Researcher: The site on this GIY-YIG nuclease family protein spans helices and strands, mixing oily side chains with polar and charged ones. How does a nanobody cover the former without stripping the latter of hydrogen bonds?

The target is: MPIYFTYLLECSDGSYYAGWTSDPDRRLAEHRRGQGSRYTRSRRPLRLVYTAPYATRSEAMKAERALKRLSHAQKRSLAETQELNS

The starting nanobody is: QVQLVESGGGLVQAGGSLRLSCAASGRTFRIETIGWFRQAPGKEREIVGAIHLMLGVTYYADSVRGRVTISRDYAQNTVYLQMNSLKPEDTAVYYCAALLANSRRLKPIPENYDYWGQGTQVTVSS

Computed backbone of the complex, before any changes:
């Protein structure tokens, strides 16, 4: 069964980009090649700092919208929590 | 480290409503997701729905979609399962469970949850 992910990508300017994908590693590579989004083309994407799996595309998209509304501090908290538990 | 206590179960007529509560205590900041599960006699435990505590995103199993709502009381560390239009097939022991932060695990799978309550019985008479 396909699995979908919502993710945060850390950029060199300290900002976070939120997205969804079926393949986080491939998506990171696309962002680094400048083929991900307008936002990340003008910034240097560093790494994936948060991923969360979902069983459906609709769930991942809903979670992505919620993730985008978080403050910078809240996004950082998610990223730090995932690092502590990984 | 995390304790979960369900309440609000009981006997209700078909078509009726119940609100279940899941009170969380201990190191609750570690919880990413609260899931509601149920287990009818002779059946496997199944997901009813879940809520991601930071994001507020909810998930509902198809069997209950449109009849249940999960919400939270931020001040009381409590998550609610509102069940409406209850049917006899909703009769089960209902559990809340906590999926810790950074689990990277799918929410509908009971084996992925780290802490469980003791359960509360819901009986729906015809």
């Amino acid at each position: 069964m396909p699995i979908y992910f919502t993710y945060l990508l850390e950029c060199s300017d300290g900002s976070y980009y939120a997205g969804w994908t079926s393949d986080p590693d491939r998506r990171l590579a696309e962002h680094r090649r400048g083929q991900g989004s307008r936002y990340t083309r003008s910034r240097r994407p560093l790494r994936l700092v948060y991923t969360a799996p979902y069983a459906t595309r609709s769930e991942a998209m809903k979670a992505e919208r919620a993730l985008k509304r978080l403050s910078h501090a809240q996004k950082r908290s998610l990223a730090e929590t995932q690092e502590l538990n990984s | 480290q995390v304790q979960l206590v369900e309440s609000g179960g009981g006997l209700v007529q078909a078509g009726g409503s119940l609100r279940l509560s899941c009170a969380a205590s201990g190191r609750t900041f570690r919880i990413e997701t609260i899931g509601w599960f149920r287990q009818a006699p002779g059946k496997e435990r199944e997901i009813v729905g879940a809520i991601h505590l930071m994001l507020g995103v909810t998930y509902y199993a198809d069997s209950v979609r449109g009849r249940v709502t999960i919400s939270r009381d931020y001040a009381q560390n409590t998550v609610y399962l509102q069940m409406n239009s209850l049917k006899p097939e909703d009769t089960a022991v209902y559990y809340c469970a906590a999926l810790l932060a950074n689990s990277r695990r799918l929410k509908p799978i009971p084996e992925n949850y780290d802490y469980w309550g003791q359960g509360t019985q819901v009986t729906v008479s015809s």

Modeller: Structures and outcomes here are all computed predictions, not measurements. Numbering runs sequentially along each chain, with no antibody scheme. Each mutant is compared with the template, the best design so far.

Researcher: Take V57T/L106V. The binder's Val57, in CDR2, rests on target Lys62 and Ala63, and Leu106, in CDR3, on target Ile3, Pro53 and Tyr54.

Modeller: Predicted affinity decreases, and no reliable pose emerges. Threonine adds polarity and valine shortens the reach, so either may weaken nonpolar packing.

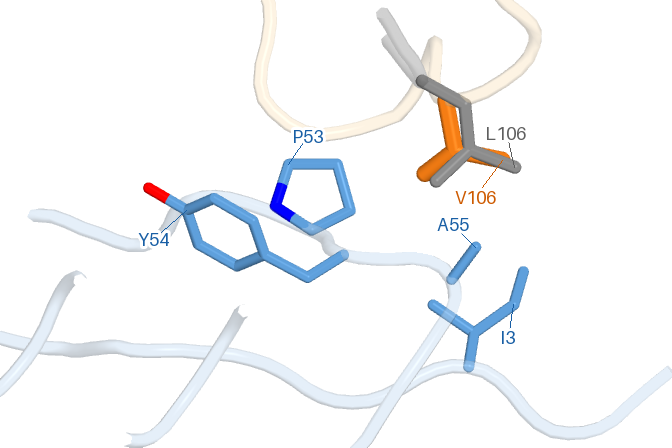
L106V beside target Ile3, Pro53 and Tyr54, with the old side chain gray, the new one orange and the target blue. The close-ups each come from a single predicted structure, whose polar contacts are dashed; the text follows the consensus of the predictions, so the two can differ.

Researcher: What about L55F/N102L? Leu55 in CDR2 meets target Ala66, Leu67 and Leu70. Asn102 in CDR3 touches target Thr81, Gln82 and Asn85, hydrogen-bonding to Gln82's backbone.

Modeller: This is a much poorer predicted binder, with an uncertain placement. The ring may be too bulky, and leucine's side chain cannot make that hydrogen bond.

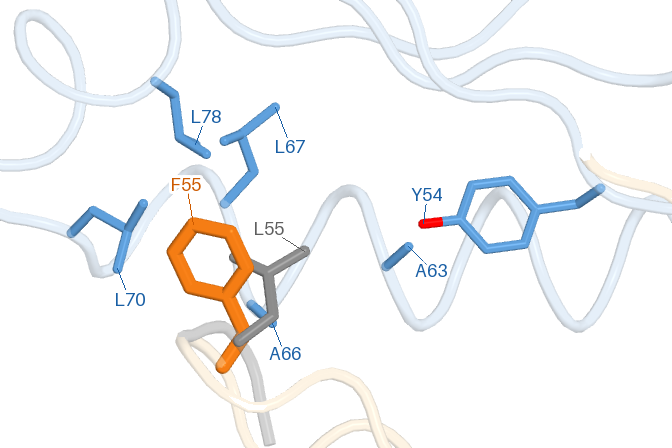
L55F, overlaid on the template's pose, near target Ala66, Leu67 and Leu70.

Researcher: And L55I/V57S/N102D, at three positions already described?

Modeller: It is predicted to be harmful, and the pose is unresolved. Altered branching, a smaller polar side chain or the new charge could each be responsible.

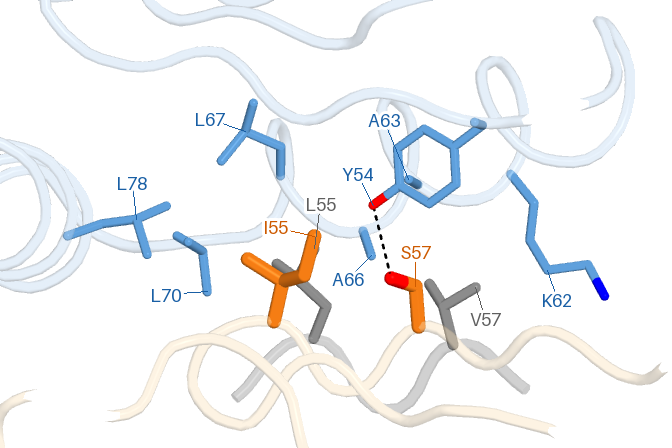
L55I/V57S near target Lys62, Ala63, Ala66 and Leu67.

Researcher: T58V/N102V/L106I also involves Thr58 in CDR2, whose backbone hydrogen-bonds to target Lys62.

Modeller: Predicted affinity falls sharply, leaving no trustworthy pose. Valine retains the backbone group at 58, so the trouble may be Asn102's lost amide or the different branching at 106.

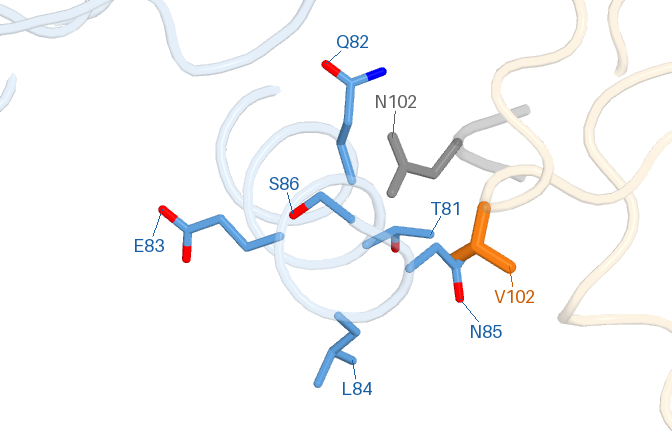
N102V, overlaid on the template's pose, near target Thr81, Gln82 and Asn85.

Researcher: R105A/K107P replaces two CDR3 residues that only graze target Pro53.

Modeller: This is a much better predicted binder and becomes the template. Both positions remain marginal, but binder Arg30 gains a backbone hydrogen bond to target Asn85 and binder Met54 reaches target Gln74, while binder Asn102 lets go of target Gln82. Proline may reshape the loop, or shedding positive charge may help.

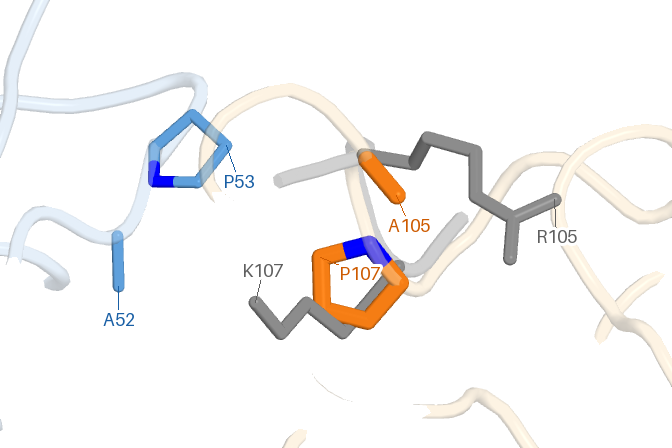
R105A/K107P beside target Ala52 and Pro53.

Researcher: Next is S103P/R104S/A105R. Ser103 brushes target Phe5, Thr51, Pro53 and Gln82; the other two skim Pro53.

Modeller: Predicted affinity increases, and all three replacements carry forward. Pro103 sits against target Gln82, while 104 and 105 stay peripheral. Proline plausibly stiffens the loop and adds packing, though its contribution is not isolated.

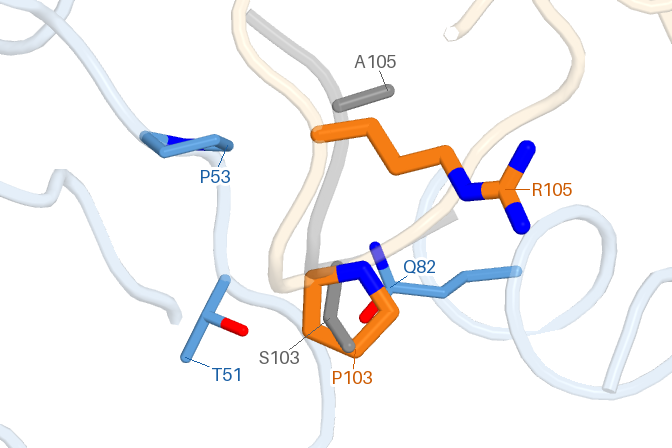
S103P/A105R near target Thr51, Pro53 and Gln82.

Researcher: What of R30M/S104A? Arg30 in CDR1 hydrogen-bonds to target Asn85 through both backbone and side chain. Ser104 hardly reaches the target.

Modeller: The pair is predicted to be strongly deleterious, with no dependable pose. Methionine lacks arginine's hydrogen-bond donors, a likely cause, although Ser104 could matter to loop shape.

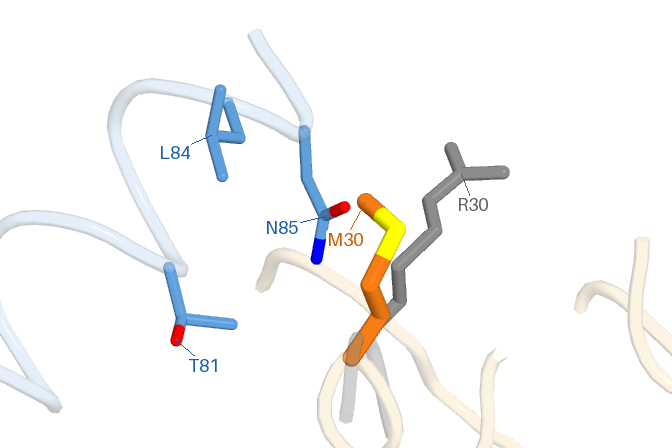
R30M, overlaid on the template's pose, near target Leu84 and Asn85.

Researcher: Consider L55K/R105G. Leu55 now touches target Ala63 as well, and Arg105 still skims Pro53.

Modeller: A far weaker binder is expected, and its placement is unclear. Lysine would bring charge into an oily patch, and glycine may loosen CDR3.

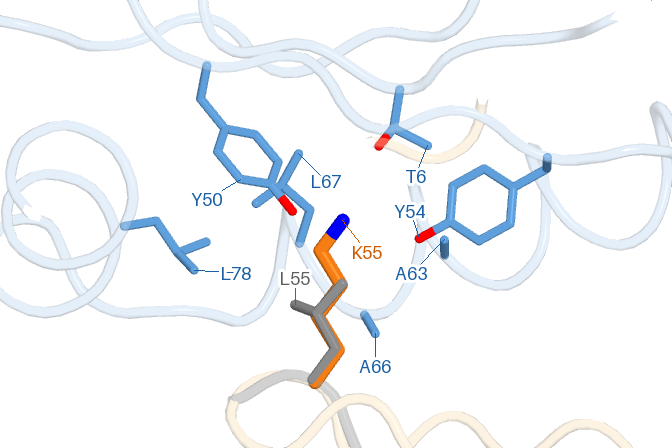
L55K, overlaid on the template's pose, near target Ala63, Ala66 and Leu67.

Researcher: How about E32I/L55H/A101Y? Besides Leu55, it changes Glu32 in CDR1, which touches and hydrogen-bonds to target Tyr50, and Ala101 in CDR3, against target Thr81 and Gln82.

Modeller: Predicted affinity drops steeply, without a settled pose. Isoleucine forfeits the hydrogen bond, histidine is polar for that patch, and tyrosine may not fit. Any could explain it.

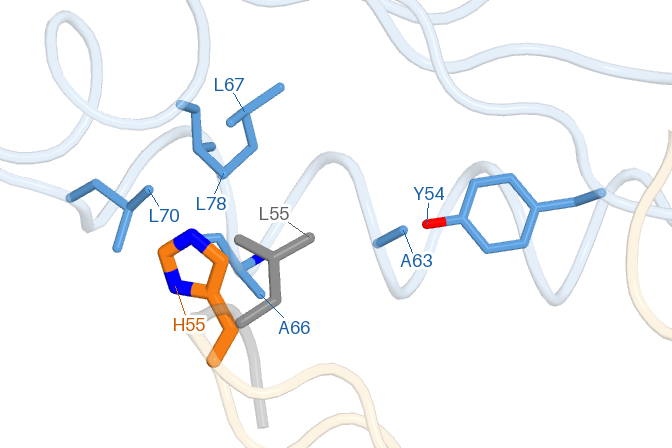
L55H, overlaid on the template's pose, near target Ala63, Ala66, Leu67 and Leu70.

Researcher: V57W/T58Y puts aromatics at the two positions contacting target Lys62.

Modeller: That is predicted to be very harmful, and no convincing complex forms. The rings may crowd the helix and displace the backbone hydrogen bond.

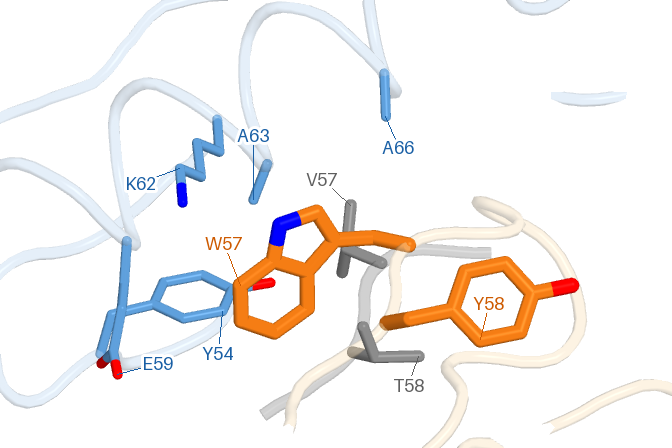
V57W/T58Y near target Glu59, Lys62 and Ala63.

Researcher: And M54G/L100I? Met54 in CDR2 lies across target Leu70, Gln74 and Leu78, and Leu100 in CDR3 against target Asn85.

Modeller: It is a much poorer predicted binder, with no clear pose. Glycine removes the whole side chain at 54, probably sacrificing hydrophobic packing, though isoleucine may contribute.

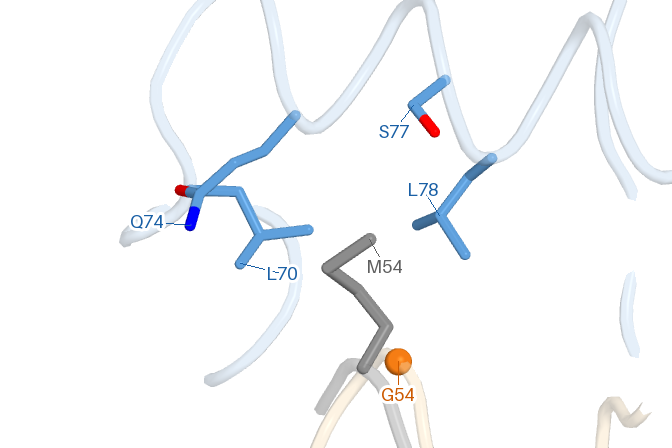
M54G near target Leu70, Gln74 and Leu78.

Researcher: M54Y/P107V revisits Met54, along with Pro107 at the edge of target Pro53.

Modeller: Again, predicted affinity decreases greatly. Tyr54 of the binder keeps target Leu78 and touches and hydrogen-bonds to Thr81, but misses Leu70 and Gln74. Val107 makes no lasting contact. The new bond apparently cannot offset methionine's lost fit, proline's lost rigidity, or both.

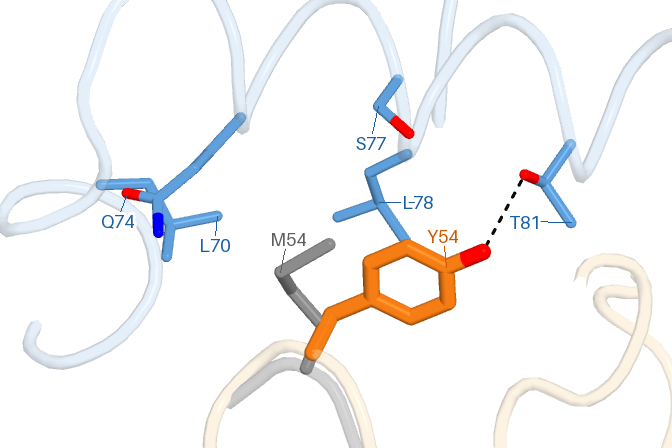
M54Y near target Leu70, Gln74, Leu78 and Thr81.

Researcher: Then L100R/P108G? Leu100 leans on target Asn85, and Pro108 in CDR3 has no consistent contact.

Modeller: This is predicted to be beneficial and becomes the template. Arg100 still meets Asn85, and Gly108 stays off the target. Binder Arg30 gains packing on target Leu84 but loses its side-chain bond to Asn85, and binder Leu106 reaches target Ala55. Arginine may suit this polar spot, or glycine may let the loop settle.

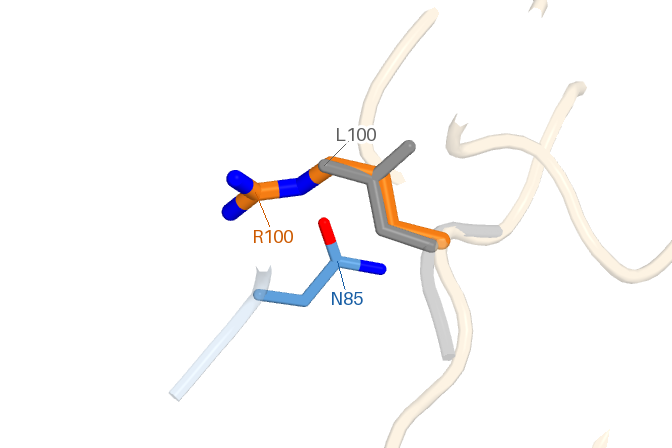
L100R beside target Asn85.

Researcher: Take E32W/Y59F. Glu32 bonds to target Tyr50. Tyr59 in CDR2 contacts target Tyr54 and Glu59, hydrogen-bonding to the former.

Modeller: It is expected to be a much weaker binder. Trp32 touches target Tyr50 and Gln82, and Phe59 retains only Glu59. Binder Arg100 and Ala101 lose their packing on target Asn85 and Gln82, respectively. Both hydrogen bonds to the target's tyrosines vanish, the likeliest cost.

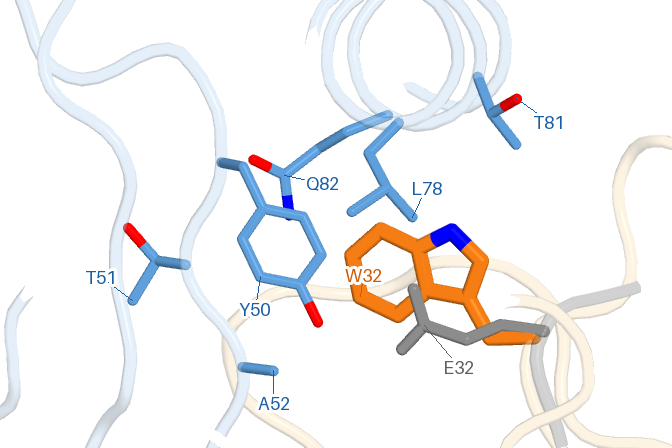
E32W near target Tyr50 and Gln82.

Researcher: What happens with R30E/P103I? Arg30 touches and hydrogen-bonds to target Leu84 and Asn85, and Pro103 rests on target Gln82.

Modeller: The predicted effect is severely deleterious. Glu30 disengages and Ile103 merely brushes target Glu83. Binder Asn102 picks up Glu83, including a backbone hydrogen bond, and Ser104 meets target Ala52, but Glu32 loses target Tyr50 and Leu55 loses target Ala63. Charge reversal or a looser loop seems to shift the interface.

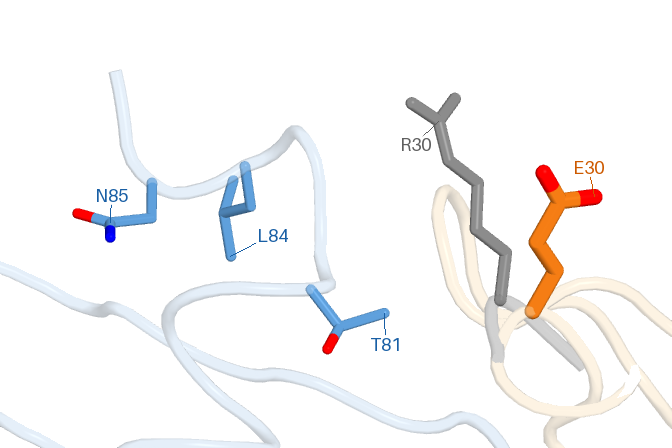
R30E near target Leu84 and Asn85.

Researcher: And L55S/V57A, shrinking the residues on the target's Lys62 to Leu70 stretch?

Modeller: Predicted affinity falls a long way, and the pose is indeterminate. Smaller side chains probably leave that surface poorly covered.

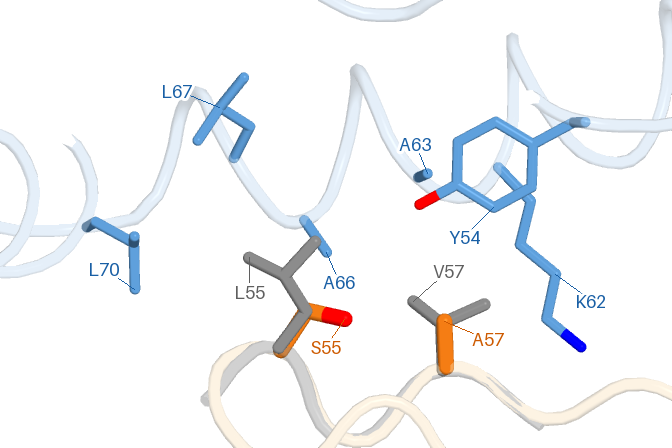
L55S/V57A, overlaid on the template's pose, near target Lys62, Ala66 and Leu67.

Researcher: Which design is best overall?

Modeller: The one carrying L100R/S103P/R104S/K107P/P108G, with Arg105 restored. It is a far better predicted binder than the start, with a confidently modelled interface.

Its sequence is: QVQLVESGGGLVQAGGSLRLSCAASGRTFRIETIGWFRQAPGKEREIVGAIHLMLGVTYYADSVRGRVTISRDYAQNTVYLQMNSLKPEDTAVYYCAALRANPSRLPGIPENYDYWGQGTQVTVSS

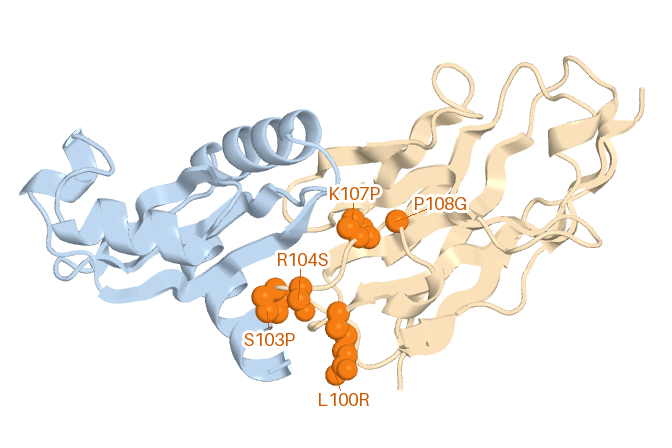
The final complex, with the target pale blue, the binder pale orange and side chains differing from the start as orange spheres.

Researcher: So what does this target want?

Modeller: The predictions favor flexible or branched hydrophobic side chains in CDR2: Met54 on target Leu70 and Leu78, Leu55 on the Ala63 to Leu70 patch, and Val57 on Lys62, beside Thr58's backbone bond. Binder Leu106 covers target Ile3, Pro53, Tyr54 and Ala55.

Around these, they favor hydrogen-bonding groups: binder Glu32 and His52 for target Tyr50, binder Tyr59 for target Tyr54, and Arg30 for target Leu84 and Asn85. In CDR3, Arg100 lies on target Asn85, and compact Ala101 and Pro103 on Gln82.

Every gain comes from changing CDR3 residues with little or no target contact. The predictions argue against shrinking, enlarging or adding polarity to the hydrophobic core, and against removing its polar partners. Since every mutant combines replacements, each single-position preference remains an inference.